Client: How does a binder grip a surface with so few large side chains to hold? This site on a hemerythrin-like domain-containing protein from unclassified Opitutaceae is largely alanine and glycine, with a tyrosine and some polar and charged groups among them.

The target sequence is: MLTWTSDFETGIEAIDADHLRLIGGLNELEGALADGQGSARISGVLQFLEIYAAEHFAREEQCMNRFRCPAAAANKKAHEQFVAKFSAAKSRIANSPGSCAYVAAQTHRELCDWVVTHILRVDLSLRGCTGQPKPSSA

The starting minibinder is: MSKKERLKRIIKELKREYEERDKNEDDELGKKLDRKFAEKLESGEFSDEQLDDYEEMAKSDDPYVRAIVLKILSQ

Consultant: Small residues leave backbone accessible, so shape and hydrogen bonding both deserve attention. The binder presents its third and fourth helices and the loop between them. Every structure and binding effect described here is a computational prediction, not a measurement. Each step swaps binder residues in the incumbent, the best design so far.

Client: What happens with Gln50 to Asp, in helix 3?

Consultant: Predicted affinity falls sharply. Gln50 hydrogen-bonds to the backbone of target Gly36, while the variant has no reliable docking. Aspartate is shorter and lacks the amide donor, so it probably cannot keep that bond.

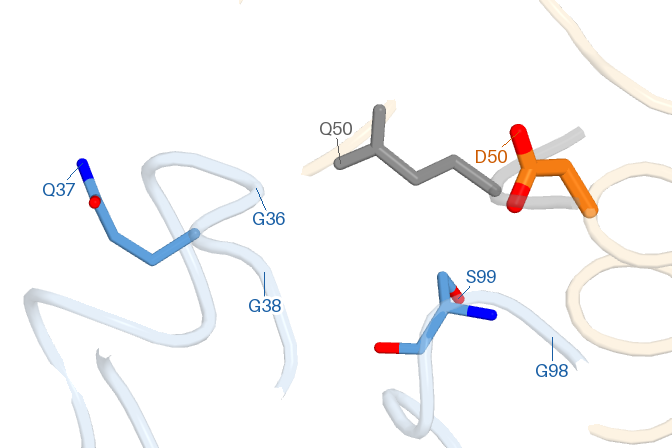
Gln50 to Asp near target Gly36 and Gly98, with the old side chain gray, the new orange and target residues blue. These views use one predicted model apiece and draw its polar contacts as dashes; the text goes by what most predictions agree on, which may be fewer bonds.

Client: And Ser60 to Tyr, in the connecting loop?

Consultant: It is far inferior by the score. Serine sits against target Tyr102 and hydrogen-bonds to it. With tyrosine the binding position becomes uncertain, perhaps because a second ring crowds the spot.

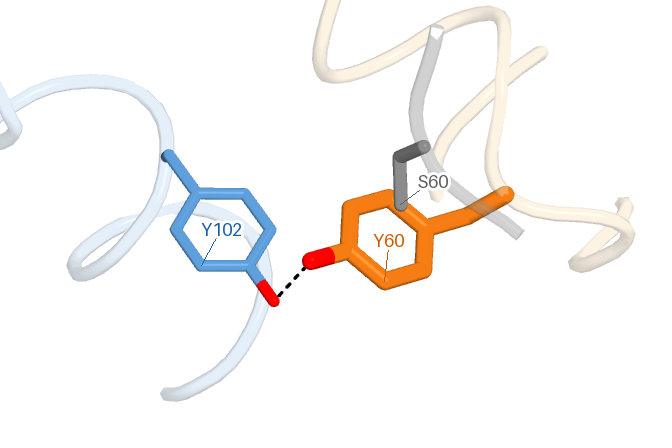
Ser60 to Tyr beside target Tyr102.

Client: What about Ser60 to Gln?

Consultant: Predicted affinity drops steeply, and no clear complex emerges. Glutamine can hydrogen-bond too, so polarity alone seems insufficient; serine's small size may matter beside target Tyr102.

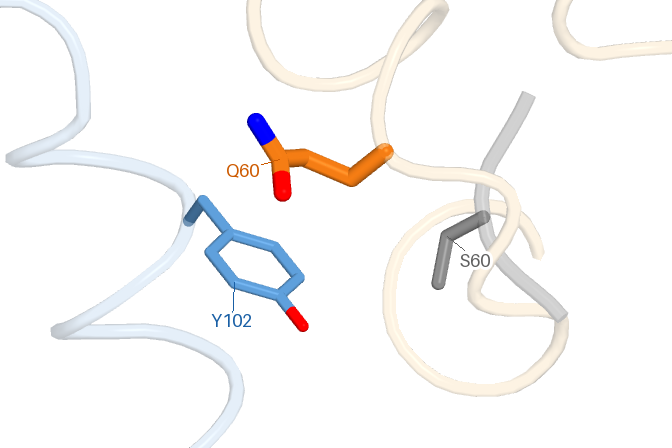
Ser60 to Gln beside target Tyr102.

Client: How does Ile68 to His fare, in helix 4?

Consultant: It is much inferior by the score. Isoleucine only grazes target Leu33 and Ala105, yet histidine leaves the docking unresolved. A polar ring may suit those nonpolar neighbours poorly.

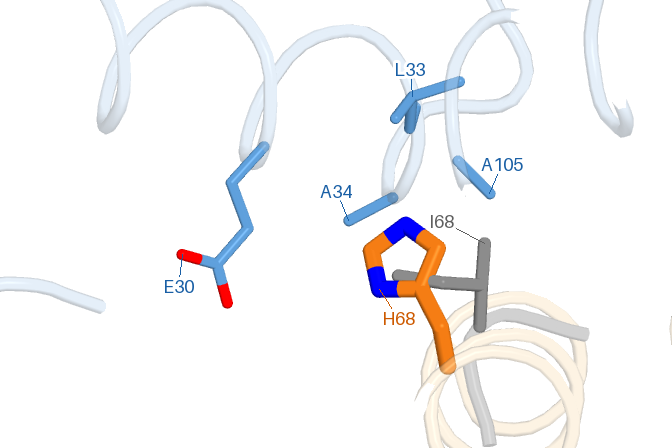
Ile68 to His near target Leu33 and Ala105.

Client: Suppose we combine Gln50 to Glu, Met57 to Phe, Asp62 to Phe and Lys71 to Gly?

Consultant: Predicted affinity falls a long way, with no dependable arrangement. The original residues supply the bond to target Gly36, contact with Ala101 and Tyr102, and salt bridges to Arg109 and Glu30. Neither phenylalanine nor glycine can form a salt bridge, but no single swap can be blamed.

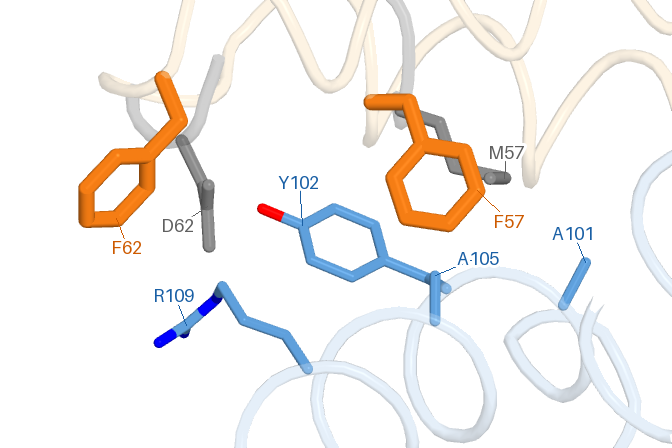
Met57 to Phe and Asp62 to Phe, overlaid on the earlier pose near target Tyr102 and Arg109.

Client: What of Gln50 to Thr, Asp61 to Phe, Tyr64 to Phe and Ile72 to Leu?

Consultant: The set is far inferior by the score, and its placement is doubtful. Tyr64 hydrogen-bonds to target His108, which phenylalanine cannot do, and threonine may fall short of target Gly36. Ile72 rests on target Ala34 and Gly36, while Asp61 has no lasting contact. Their separate effects are unresolved.

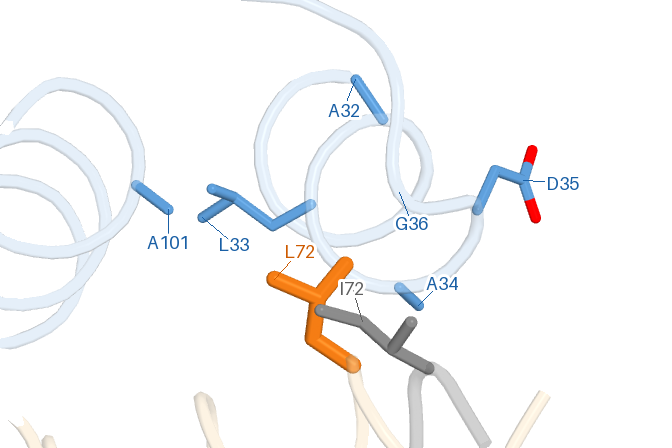
Ile72 to Leu near target Ala34 and Gly36.

Client: And Ala58 to Leu, Ser60 to Asn, Val65 to Asp and Ile72 to Leu?

Consultant: Predicted affinity falls heavily, without a settled docking. Val65 lies against target Tyr102, Ala105 and Gln106, where burying a charge could be costly. However, the Ser60 and Ile72 contacts are disturbed too, and Ala58, though it has no steady target contact, gains bulk.

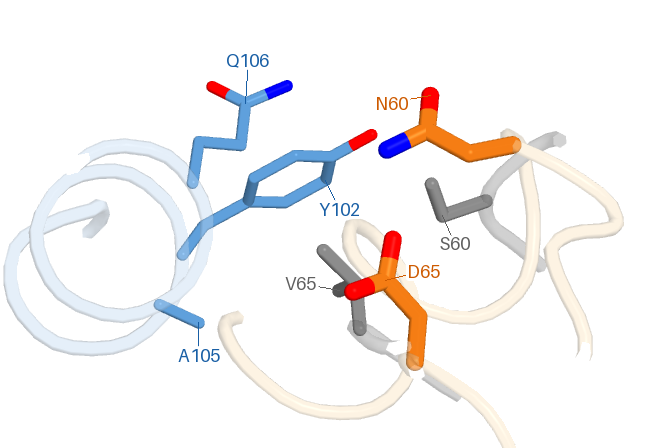
Val65 to Asp and Ser60 to Asn, overlaid on the earlier pose near target Tyr102, Ala105 and Gln106.

Client: Take Ile10 to Arg, Lys71 to Glu, Ile72 to Leu and Leu73 to Phe.

Consultant: By the score, this is greatly inferior, and the binder finds no convincing position. Lys71 pairs with target Glu30, which glutamate would be expected to repel. Ile10 and Leu73 make no regular target contact, so any effect there may come through the fold.

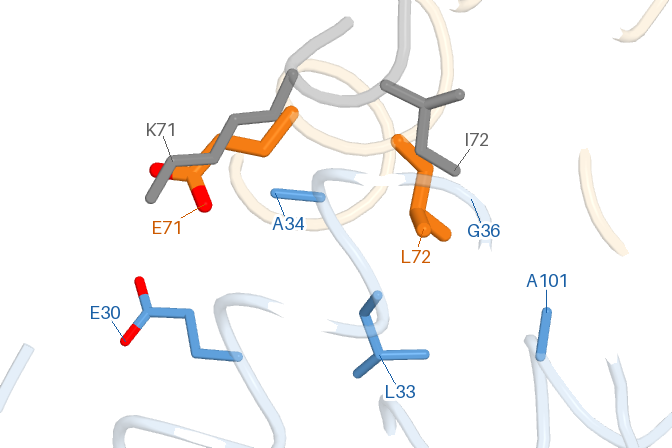
Ile72 to Leu and Lys71 to Glu near target Glu30, Ala34 and Gly36.

Client: What does Ile72 to Leu do alone?

Consultant: Predicted affinity falls sharply, and the docking is again uncertain. Leucine is the same size but branches farther from the backbone, so the fit against target Ala34 and Gly36 seems to depend on shape. This swap could suffice to explain the three preceding losses, though it does not clear its companions.

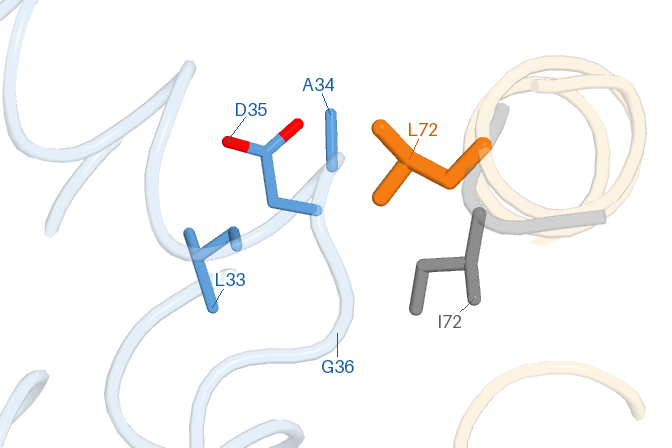
Ile72 to Leu, overlaid on the earlier pose near target Ala34 and Gly36.

Client: How about Phe46 to Trp, Asp53 to Leu, Tyr64 to Glu and Gln75 to Phe?

Consultant: That combination is far inferior by the score, with no trustworthy complex. Asp53 hydrogen-bonds to the backbone of target Cys100, Ala101 and Tyr102, which leucine's side chain cannot do. Tyr64's ring also goes, while Phe46 and Gln75 only skim the target around Ala34 to Gly36. The causes cannot be separated.

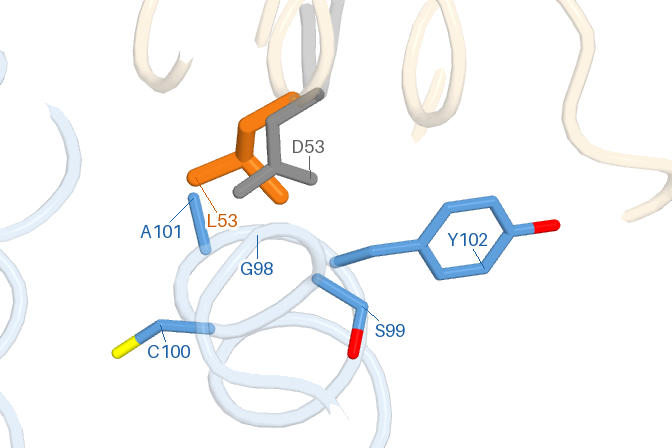
Asp53 to Leu, overlaid on the earlier pose near target Gly98 through Tyr102.

Client: And Tyr64 to Ile?

Consultant: A large fall in predicted affinity follows. Tyrosine covers target Ala105 and Arg109 and hydrogen-bonds to His108. Isoleucine offers neither a flat face nor a hydroxyl, which may explain why no firm docking appears.

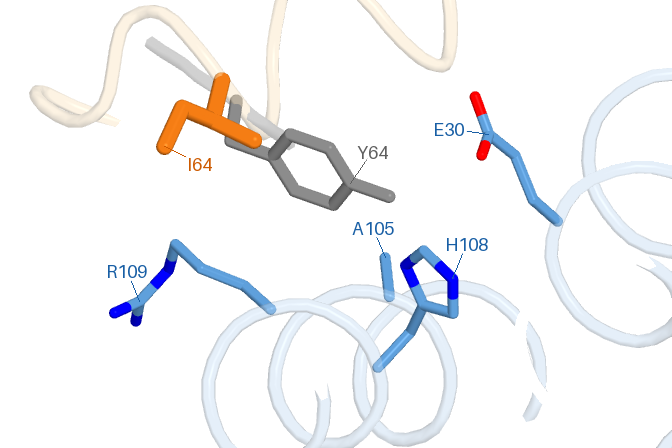
Tyr64 to Ile, overlaid on the earlier pose near target Ala105, His108 and Arg109.

Client: What about Asp53 to Asn?

Consultant: It is much inferior by the score, with the placement unresolved. Target Cys100 to Tyr102 begin a helix, where free backbone NH groups typically welcome a carboxylate. Asparagine keeps the size but loses the charge and one acceptor oxygen, so I infer that the acid matters.

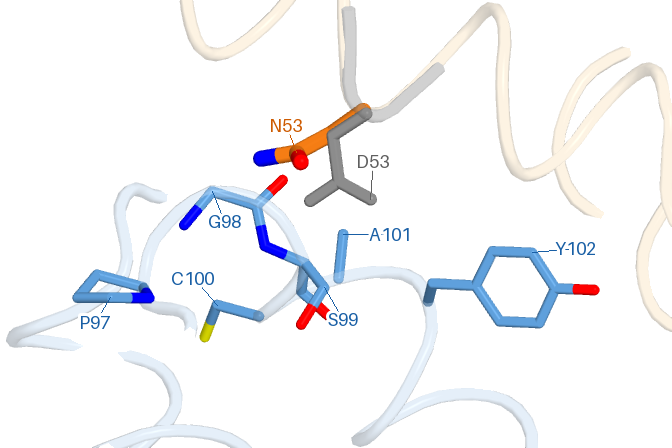
Asp53 to Asn, overlaid on the earlier pose near target Ser99 through Tyr102.

Client: And Asp62 to Glu, in the loop?

Consultant: Predicted affinity falls steeply. Aspartate lies against target Arg109 and forms a salt bridge with it. Glutamate keeps the charge yet gives no reliable complex, suggesting that its extra carbon misplaces the acid.

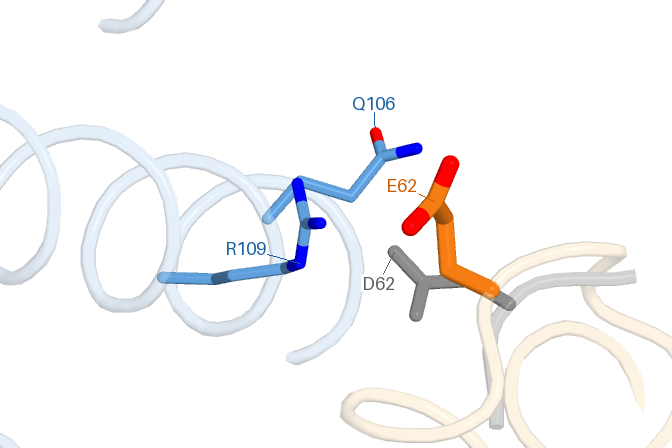
Asp62 to Glu near target Gln106 and Arg109.

Client: How does Met57 to Phe do by itself?

Consultant: It is far inferior by the score, and the docking is unclear. Flexible methionine settles against target Ala101 and Tyr102, where a rigid ring may not fit. This swap could alone account for the loss in the earlier set containing it.

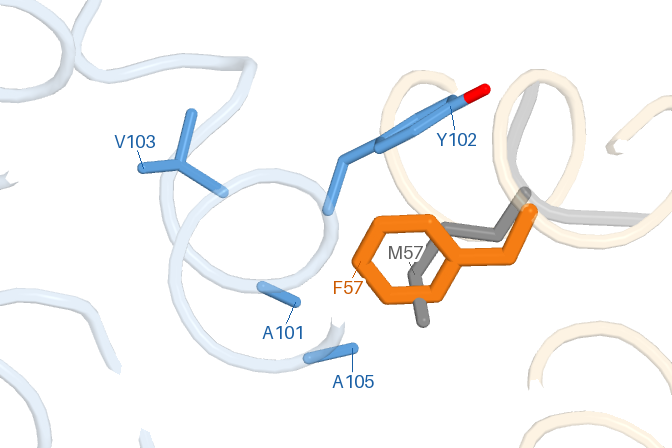
Met57 to Phe, overlaid on the earlier pose near target Ala101 and Tyr102.

Client: What happens with Glu49 to Asp, in helix 3?

Consultant: Predicted affinity rises, making this the incumbent. Both acids touch target Gly98. Binder Asp53 gains a hydrogen bond to target Ser99 and loses the one to Cys100's backbone, while Ser60 loses its bond to target Tyr102. The shorter acid may seat better against the loop, but these mixed changes do not clearly explain the gain.

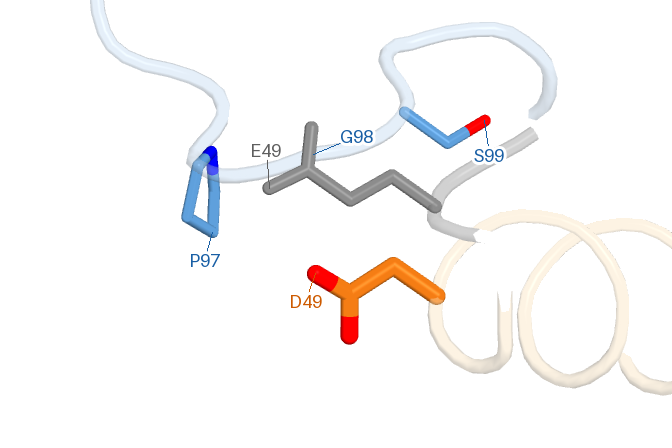
Glu49 to Asp near target Pro97, Gly98 and Ser99.

Client: And Ser43 to Lys, in helix 2?

Consultant: Predicted affinity is essentially unchanged, so the incumbent stays. Neither residue holds a contact with the target. Binder Ser60 loses its close contact with target Tyr102, at no evident cost.

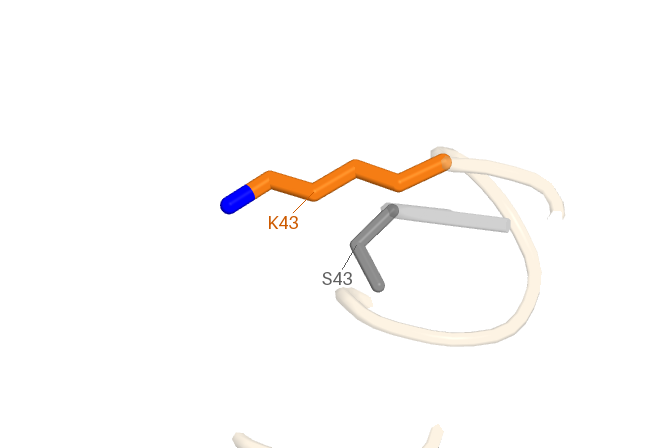
Ser43 to Lys, with no target residue close enough to draw.

Client: What about Ile10 to Val, Ala38 to Pro, Ser43 to Lys and Ser47 to Thr?

Consultant: The set is superior by the score, and all four join Asp49 in the incumbent. Only Thr47 reaches the target, brushing Gly98, while binder Ser60 regains its hydrogen bond to target Tyr102. The swaps might subtly adjust the binder's shape, but none can be credited individually.

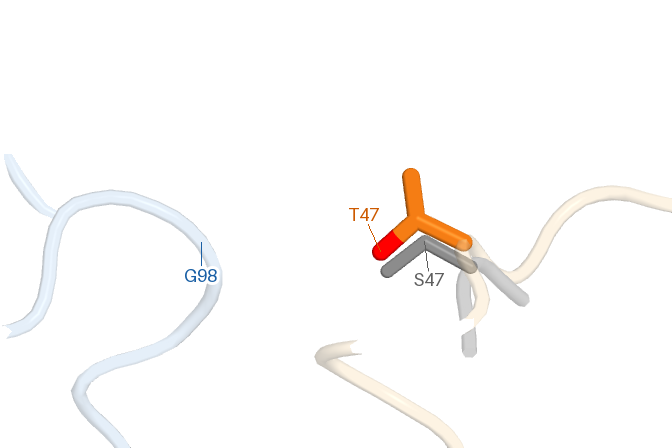
Ser47 to Thr near target Gly98.

Client: How does Lys71 to Ile fare, in helix 4?

Consultant: Predicted affinity falls sharply, and the incumbent stands. Both side chains touch target Ala34, so the contacts do not explain it. Positive charge near target Glu30 may help, although the incumbent no longer shows the starting salt bridge.

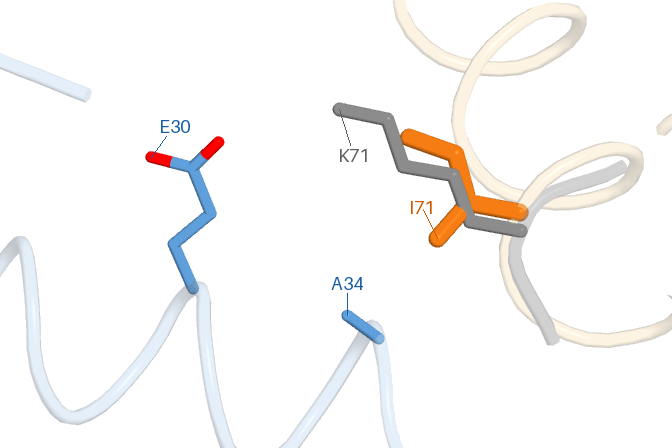
Lys71 to Ile near target Glu30 and Ala34.

Client: And Ser60 to Asn alone?

Consultant: It is far inferior by the score. Serine's contact and hydrogen bond with target Tyr102 give way to an uncertain docking. Every replacement tried here is larger, and an earlier gain came despite losing that bond, so limited room is the likelier explanation.

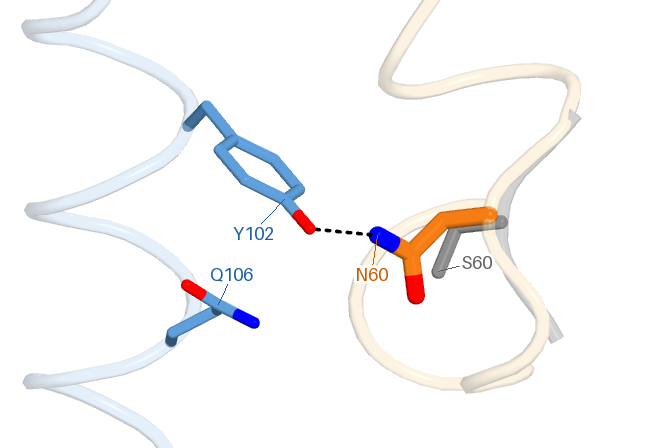
Ser60 to Asn near target Tyr102 and Gln106.

Client: Which design comes out best?

Consultant: The one carrying Ile10 to Val, Ala38 to Pro, Ser43 to Lys, Ser47 to Thr and Glu49 to Asp. Its predicted affinity is far above the starting design's, and its modelled interface is confident.

Its sequence is: MSKKERLKRVIKELKREYEERDKNEDDELGKKLDRKFPEKLEKGEFTDDQLDDYEEMAKSDDPYVRAIVLKILSQ

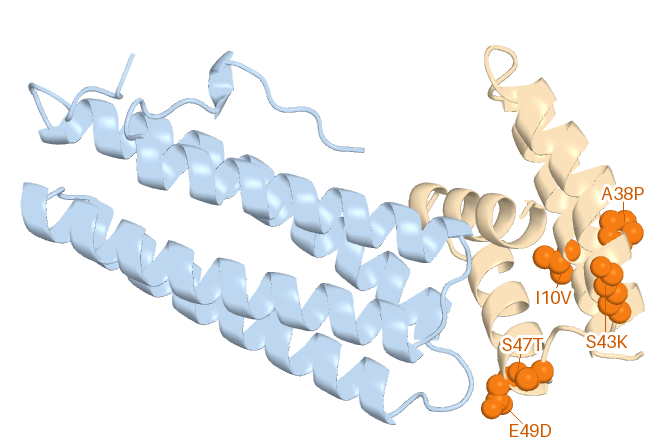
The final complex, with the target pale blue, the binder pale orange and side chains that differ from the start as orange spheres.

Client: So what does this target want from a binder?

Consultant: The predictions favor short acids in precise places: binder Asp53 at target Ser99 and the backbone of Ala101 and Tyr102, Asp62 at target Arg109, and Asp49 at target Gly98. Around target Tyr102, where binder Glu56 also rests, they favor flexible Met57, small Ser60 and compact, nonpolar Val65, though valine is never tested alone.

Along helix 4, they favor aromatic Tyr64 against target Ala105, His108 and Arg109, nonpolar Ile68 on target Ala105, and Lys71 and branched Ile72 at target Ala34. Gln50 is also preferred to aspartate, although its starting bond is absent from the final interface.

They disfavor neutralizing Asp53, lengthening Asp62, enlarging Ser60, putting rings at 57 or 68, and placing isoleucine at 64 or 71. Even leucine for Ile72 lowers predicted affinity sharply, so chemical similarity is a poor guide to what fits here.